Q: What is the target, and where does the binder sit on it?

A: It is a RelE/ParE family toxin from a type II toxin-antitoxin system of Pseudomonadota. The site spans helices and an N-terminal strand, with hydrophobic side chains lying among many positively charged ones. All structures and binding outcomes discussed here are computed predictions, not measurements.

Q: Here is the target sequence: MRRLVIEPPARADIKAIRAYSRRAFGSGAQQKYGALMRRAFVLLCADPERAGAQRREDLPRAPYVFHLRHARTRGAAPKTARHFIIFTFDEAALTVLRVLHDSMDVPQRLGDD

And here is the starting minibinder, 83 residues long: MKKTPKEILFEALVDLEIIDFDDKDSTKYLEKELEKILKKIEKAPVSDEFKDVFKEALKLVKDGGKDKKEAAKIKKKMLKLLQ

The two are predicted to dock like this:
């Protein structure tokens, strides 16, 4: 198990996602989506190169991306998972850089235009 | 399969890392989860230090996460227990 490190931009991303989920779909949906994100972080800390994680060498810092759809359990998760976790890792830690909606431009959101 | 004590601890640590204490619904949900964990581990073969860190985490969450030094201290204790 790697230690989880959440960089400030990713922390802001998670806060915004939780606020949007509560506002749009209520606290029950917010809690389920929060549980989905927690599950994704746990899975990646255990195995950052698991199925669904892809290295993006075309992006600054060559991060991995993992879509939340790959963290869903049968019948227990929200019907729609809409976010990528953007991360790097080493043997000690998994570092979350951003958590971006799958409609967003990942290169623009990670760095300079 | 049932979660091990270290898995329970790691999940709680992740929850503390991602919680927004300004969100009362999320804070109340985490409070209830920690209460369930404490009830479950009260009879488990874990150290007093393991049980104590969850009691500290519950108090932190009940207090709305106001004490930033205490939050950091609790997370550090959880990391030591995971090693």
């Amino acid at each position: 198990m790697r230690r989880l490190v959440i960089e400030p931009p990713a922390r802001a991303d998670i806060k915004a996602i939780r606020a949007y989920s509560r506002r749009a779909f209520g606290s029950g949906a917010q809690q389920k989506y929060g549980a989905l994100m927690r599950r994704a972080f746990v899975l990646l800390c255990a195995d950052p190169e698991r199925a669904g994680a892809q290295r993006r060498e075309d992006l600054p810092r060559a991060p991995y991306v993992f879509h939340l759809r790959h963290a869903r359990t049968r019948g227990a998760a929200p019907k729609t998972a809409r976010h990528f976790i953007i991360f790097t890792f080493d043997e000690a830690a998994l570092t979350v850089l951003r958590v971006l909606h799958d409609s967003m431009d990942v290169p623009q959101r990670l760095g300079d235009d | 399969m049932k979660k091990t004590p270290k898995e329970i601890l790691f999940e709680a640590l992740v929850d503390l890392e991602i919680i927004d204490f300004d969100d009362k619904d999320s804070t109340k949900y985490l409070e209830k989860e920690l209460e369930k964990i404490l009830k479950k581990i009260e009879k488990a073969p874990v150290s007093d230090e393991f049980k104590d860190v969850f009691k500290e985490a519950l108090k932190l969450v009940k207090d709305g996460g106001k004490d930033k030094k205490e939050a950091a201290k609790i997370k550090k204790k959880m990391l030591k227990l995971l090693q």

How do they meet?

A: The binder's first helix lays Phe10, Val14 and Ile18 against the target, while its Asp15 and Glu17 form salt bridges with target Arg38 and Arg11. The acidic loop that follows reaches target Lys15, Arg22 and Gln30.

Q: Give me a call on Ser26Thr in the binder: keep, cut, or indifferent?

A: Indifferent; predicted binding is flat, so serine stays. In the binder's second helix, Ser26 hydrogen-bonds to target Gln30, whereas threonine only grazes target Arg18, Gln30 and Gln31. That bond seems to matter little.

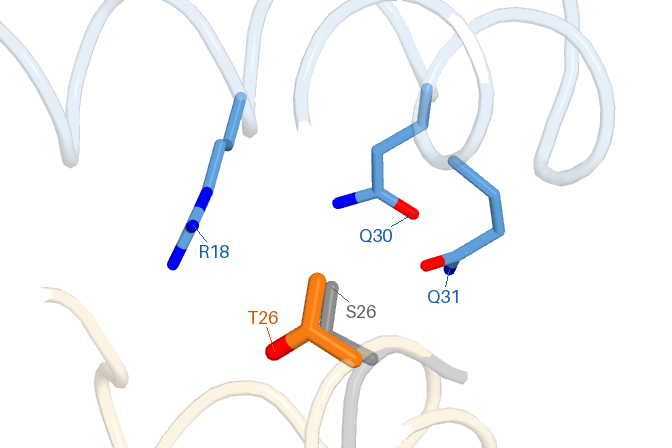
Ser26Thr near target Arg18, Gln30 and Gln31, with the old side chain gray, the new one orange and target residues blue. Dashes in these pictures mark polar contacts in a single prediction; the text goes by what most predictions agree on, which may be fewer bonds.

Q: If we introduce Glu17Asp, should we expect the binder to improve?

A: No, expect a decline. Both acids make a salt bridge and a backbone hydrogen bond with target Arg11, and binder Ser26 gains a hydrogen bond to target Gln31. The contacts don't explain the loss, though the shorter aspartate may pair less comfortably.

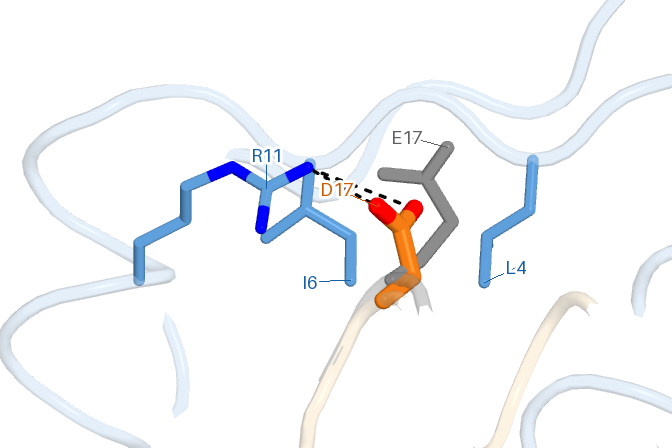
Glu17Asp beside target Leu4, Ile6 and Arg11.

Q: Explain how Glu11Lys+Tyr29His changes binding to the target.

A: It erodes predicted binding. Glu11, in the binder's first helix, rests against target Arg38, and lysine puts a positive charge beside that arginine. In the second helix, histidine keeps tyrosine's contact with target Gln31. Repulsion is a plausible cause, but the two replacements are not separated.

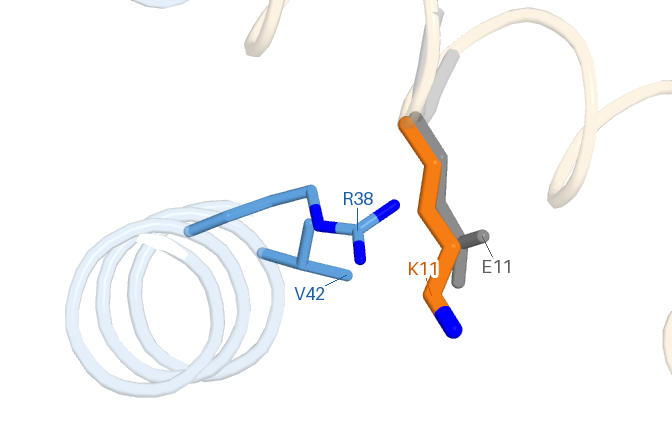
Glu11Lys beside target Arg38 and Val42.

Q: Does the Asp15Met variant represent an improvement in binding?

A: No, a predicted regression. Methionine still lies against target Arg38 but cannot form aspartate's salt bridge. Binder Glu11 also loses that arginine, and binder Ser26 its bond to target Gln30. New contacts from binder Ile18 to target Ile6 and Arg18 apparently do not compensate.

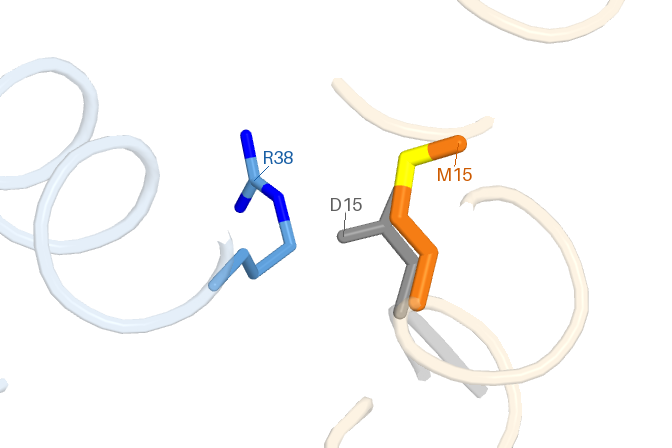
Asp15Met beside target Arg38.

Q: Imagine a version that differs from the best design so far only by Ile18Thr+Asp20Asn. How would its affinity compare?

A: Far lower predicted affinity. Binder Ile18 normally sits against target Arg38 and Phe41, and Asp20, in the binder's loop, against target Lys15. The variant cannot be placed reliably, so its contacts are unknown. Losing hydrophobic bulk, a negative charge or both could be responsible.

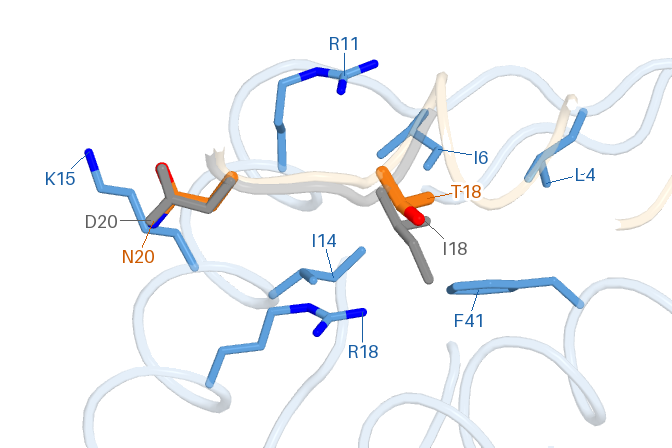
Ile18Thr+Asp20Asn laid onto the earlier design's pose, with target residues including Ile14, Lys15 and Phe41.

Q: Keep, cut, or indifferent on Phe10Met?

A: Indifferent; modelled binding is level, and phenylalanine stays. Flexible, hydrophobic methionine touches the same target residues as the ring, Met1, Val42 and Cys45, which may be why it can stand in. Elsewhere, binder Asp20 loses contact with target Lys15.

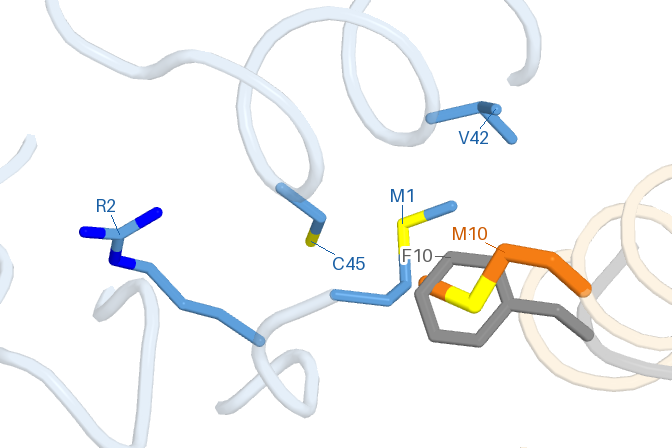
Phe10Met among target Met1, Arg2, Val42 and Cys45.

Q: Should we expect Phe10Leu to improve the binder?

A: No, expect weaker binding. Leucine keeps target Met1 and Val42 but misses Cys45, suggesting that it is too short to cover the patch. Binder Asp20 and Ser26 also lose their respective contacts with target Lys15 and Gln30.

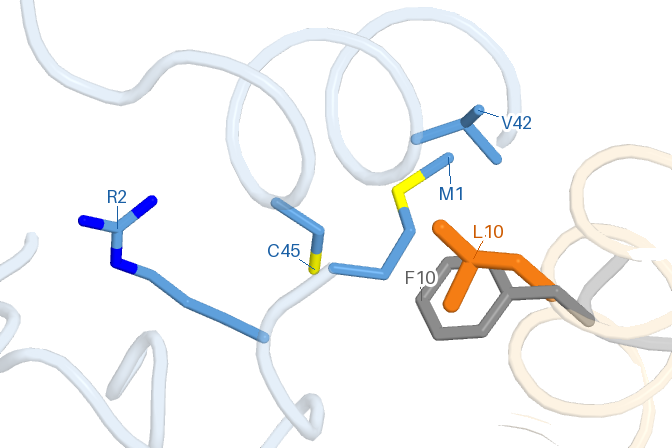
Phe10Leu among target Met1, Arg2, Val42 and Cys45.

Q: Briefly, how does Asp25Ala change binding?

A: It leaves predicted binding about as is, and is not carried forward. Asp25, in the binder's second helix, leans on target Arg22 and Ser27, while the smaller alanine only brushes them and target Gln30 and Gln31. This contact appears dispensable.

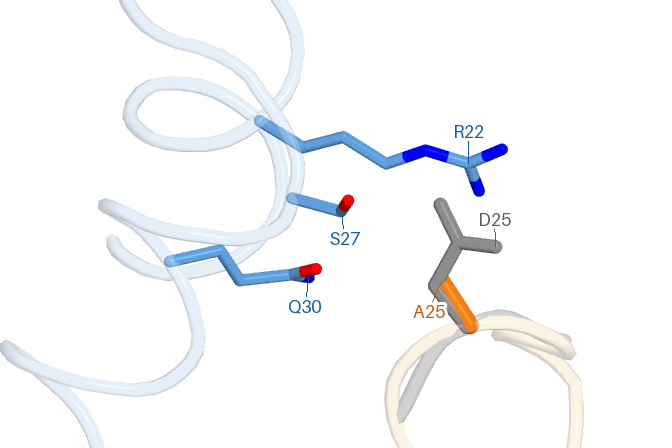
Asp25Ala near target Arg22, Ser27 and Gln30.

Q: Is the Asp22Glu variant an improvement?

A: No; computed binding is neither better nor worse, so aspartate stays. Either acid in this binder loop forms a salt bridge with target Lys15, although binder Asp25 now loses target Arg22. A loop and a flexible lysine can probably accommodate the extra length.

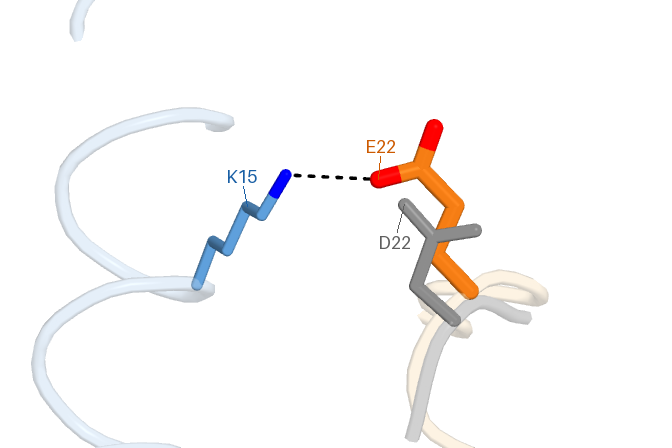
Asp22Glu beside target Lys15.

Q: Suppose the only change is Ile19Gln. How would affinity compare?

A: Higher predicted affinity, making this the best design so far. Ile19, in the binder's loop, has no lasting target contact, and glutamine just skims target Arg18, while binder Ser26 loses its bond to target Gln30. A polar residue may suit these charged surroundings, but the contacts offer no clear explanation.

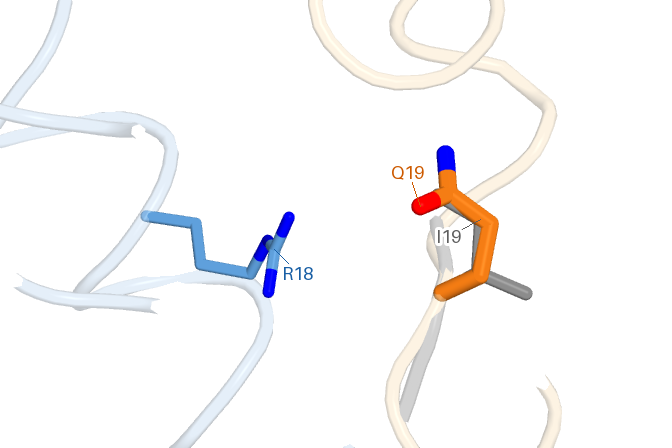
Ile19Gln near target Arg18.

Q: With Gln19 in place, what is your call on Phe10Ile: keep, cut, or indifferent?

A: Cut; predicted binding worsens sharply. Like leucine, isoleucine touches target Met1 and Val42 but not Cys45. Binder Val14 gains target Val42, binder Glu17 gains target Leu4 and Ile6, and binder Ile18 loses target Ile14. Short reach, plus branching next to the backbone, may alter how the helix sits.

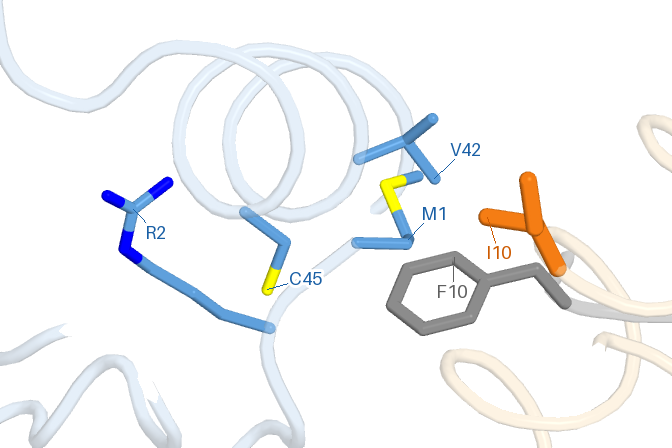
Phe10Ile among target Met1, Arg2, Val42 and Cys45.

Q: If we introduce Ala44Met+Leu79Asp, should the binder improve?

A: Yes, improvement is expected, and both replacements carry forward. Binder position 44, in a loop, makes no steady target contact either way. Position 79, in the fourth helix, lies against target Arg3 before and after. An acid plausibly suits that arginine better than leucine, but no salt bridge appears, and neither replacement can be credited alone.

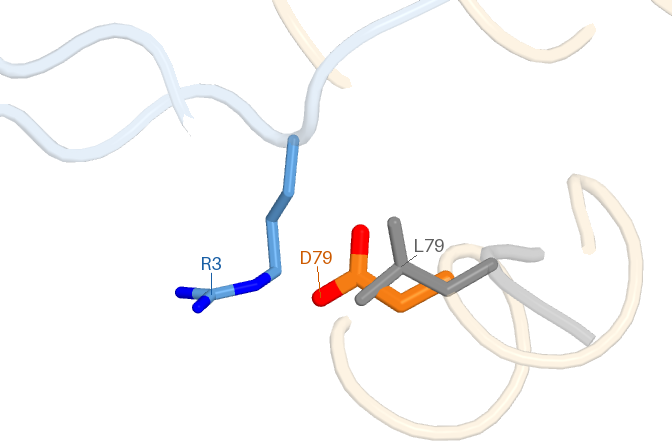
Leu79Asp beside target Arg3.

Q: What does Ile18Phe do to binding?

A: It severely erodes predicted binding. In the best design so far, isoleucine fits against target Ile14, Gly34 and Phe41; the ring instead meets target Ile6, Arg11 and Ile14. Binder Phe10 gains target Leu4 and Phe41, but binder Val14 loses Leu4. The backbone hydrogen bond to target Arg11 and the salt bridge to target Lys15 also go. The ring seems too bulky to leave its neighbours in place.

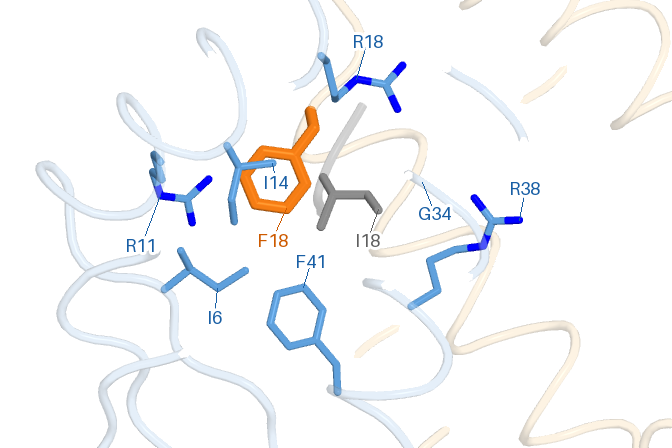
Ile18Phe among target residues including Ile6, Arg11, Ile14, Gly34 and Phe41.

Q: Does Asp15Thr+Tyr29His represent an improvement?

A: No, a modelled regression. Threonine trades the salt bridge with target Arg38 for a hydrogen bond, and histidine still touches target Gln31. That arginine loses binder Glu11 but gains binder Ile18 and a salt bridge with binder Glu33. A preference for charge at position 15 would fit Asp15Met too, though histidine may share the blame.

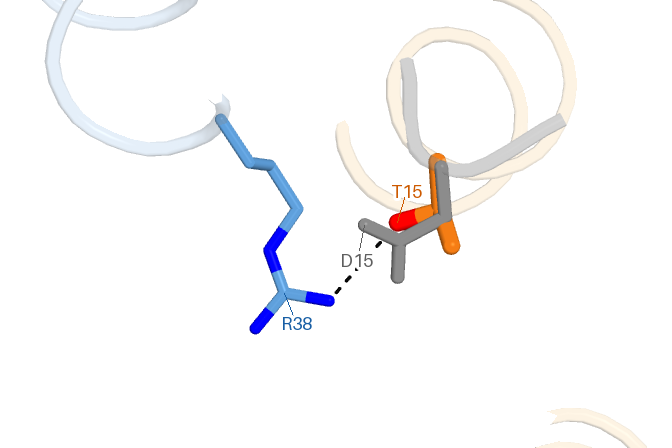
Asp15Thr beside target Arg38.

Q: Imagine Asp22Asn as the only difference from the best design so far. How would affinity compare?

A: Lower predicted affinity. Asparagine is about aspartate's size but neutral, and the salt bridge with target Lys15 fades to a glancing touch. Since glutamate is tolerated here, charge seems more important than length.

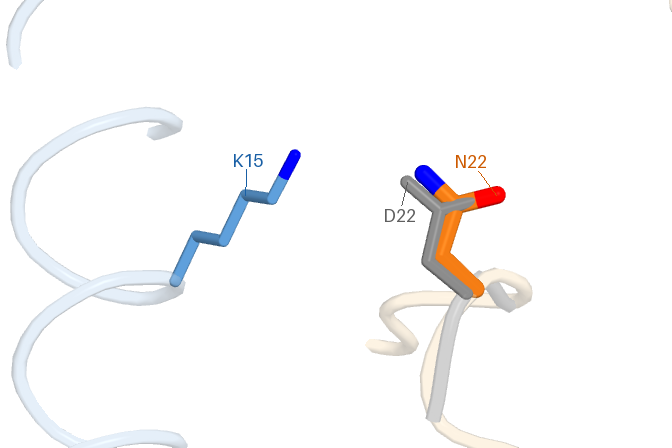
Asp22Asn beside target Lys15.

Q: Give me a call on Glu11Trp: keep, cut, or indifferent?

A: Cut; computed binding is much worse. Tryptophan keeps the contact with target Arg38 and adds target Val42, while binder Val14 and Ile18 gain contacts with Val42 and Arg38 respectively. Those gains don't explain the drop. As with lysine here, removing an acid beside the arginine may be costly.

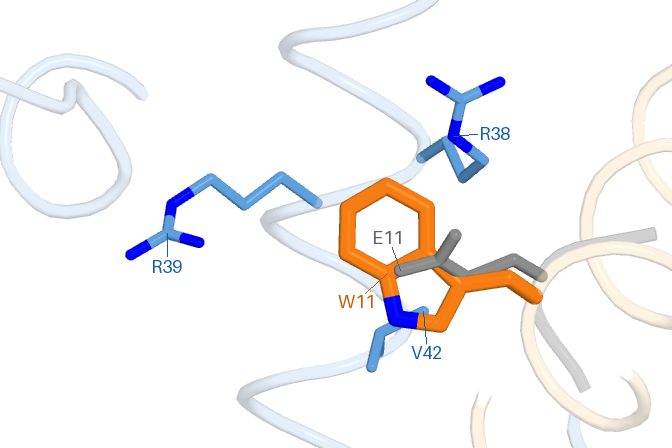
Glu11Trp near target Arg38, Arg39 and Val42.

Q: If we introduce Phe10Met into the present design, should we expect improvement?

A: Yes, better binding is expected, and this becomes the best design so far. Methionine again covers target Met1, Val42 and Cys45, just as phenylalanine does, this time with no contact lost elsewhere. The contacts don't explain the gain, but a replacement that is neutral in one sequence can evidently help in another.

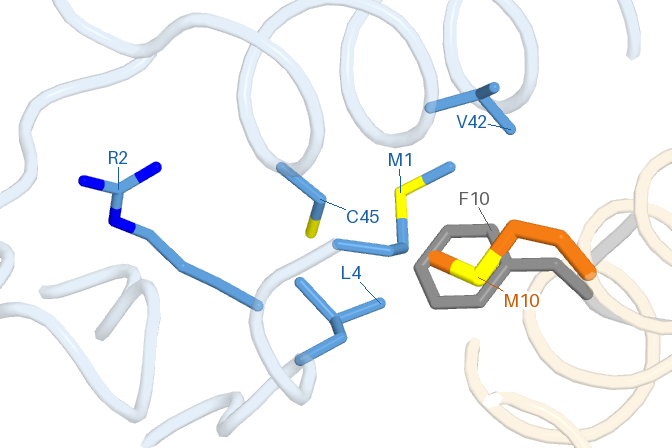
Phe10Met among target Met1, Arg2, Leu4, Val42 and Cys45.

Q: Explain briefly how Asp23Glu changes binding.

A: It weakens predicted binding. Both acids in this binder loop form a salt bridge with target Arg22 and a hydrogen bond with target Gln30. Binder Gln19 and Ser26 even gain hydrogen bonds to target Arg18, so the contacts leave the decline unexplained.

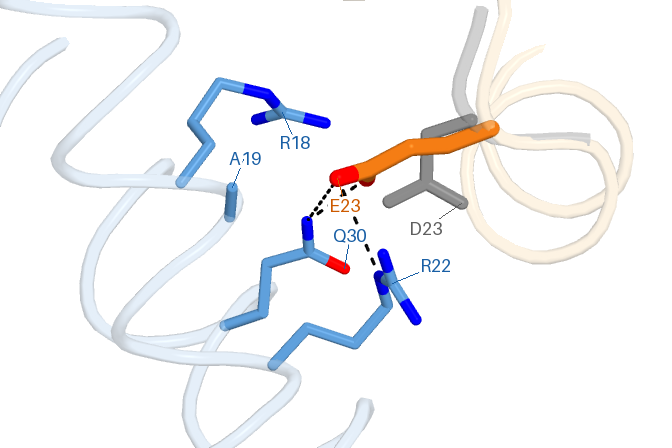
Asp23Glu near target Arg18, Ala19, Arg22 and Gln30.

Q: Is Glu17Asp an improvement in this background?

A: No, again a predicted regression. Both links to target Arg11 persist, but binder Ile18 loses target Phe41 and binder Asp22 its salt bridge with target Lys15. Holding the arginine with a shorter side chain may strain the surrounding fit.

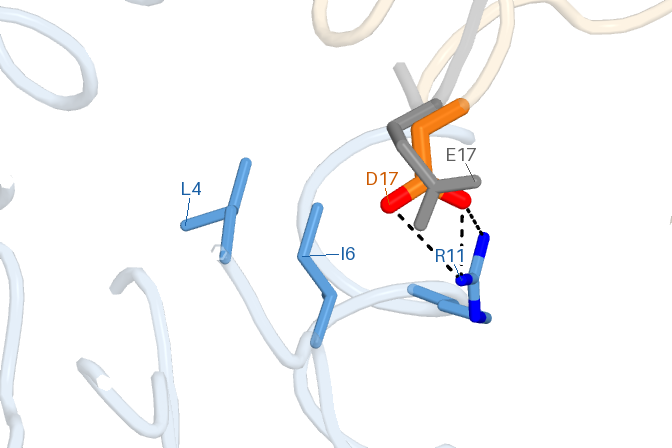
Glu17Asp beside target Leu4, Ile6 and Arg11.

Q: Which design is best overall?

A: The one carrying Phe10Met+Ile19Gln+Ala44Met+Leu79Asp. It is predicted to bind far better than the start, with a confidently modelled interface. Its sequence is: MKKTPKEILMEALVDLEIQDFDDKDSTKYLEKELEKILKKIEKMPVSDEFKDVFKEALKLVKDGGKDKKEAAKIKKKMDKLLQ

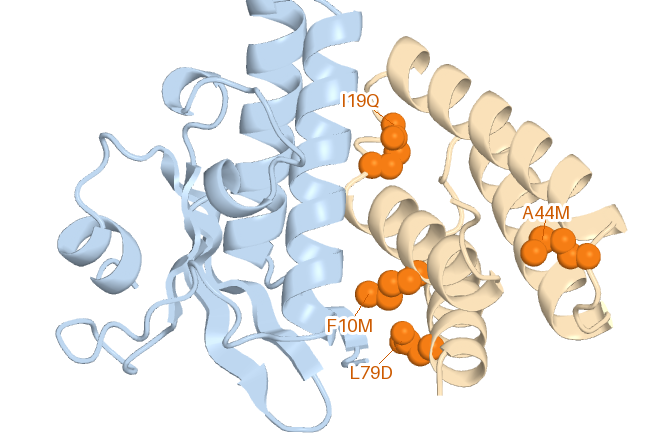
The final complex, with the target pale blue, the binder pale orange and side chains that differ from the start as orange spheres.

Q: What does this target want from a binder?

A: The predictions favor a hydrophobic helix face bordered by acids. Binder position 10 does best reaching target Met1, Val42 and Cys45, as methionine and phenylalanine do, with methionine ahead in the later background. Binder Val14 and Ile18 together cover target Leu4, Ile14 and Phe41.

Around them, the favored pattern puts binder Glu11 and Asp15 by target Arg38, binder Glu17 by target Arg11, either acid at binder position 22 by target Lys15, and binder Asp23 by target Arg22. Glutamine is preferred to isoleucine at binder position 19. In the binder's fourth helix, Lys75 hydrogen-bonds to the backbone of target Leu4 and Asp79 meets target Arg3, though Asp79 is supported only together with binder Met44.

In the binder, the predictions argue against leucine or isoleucine at 10, phenylalanine at 18, removing the negative charge at 11, 15 or 22, and changing the acid's length at 17 or 23, even when its salt bridge survives.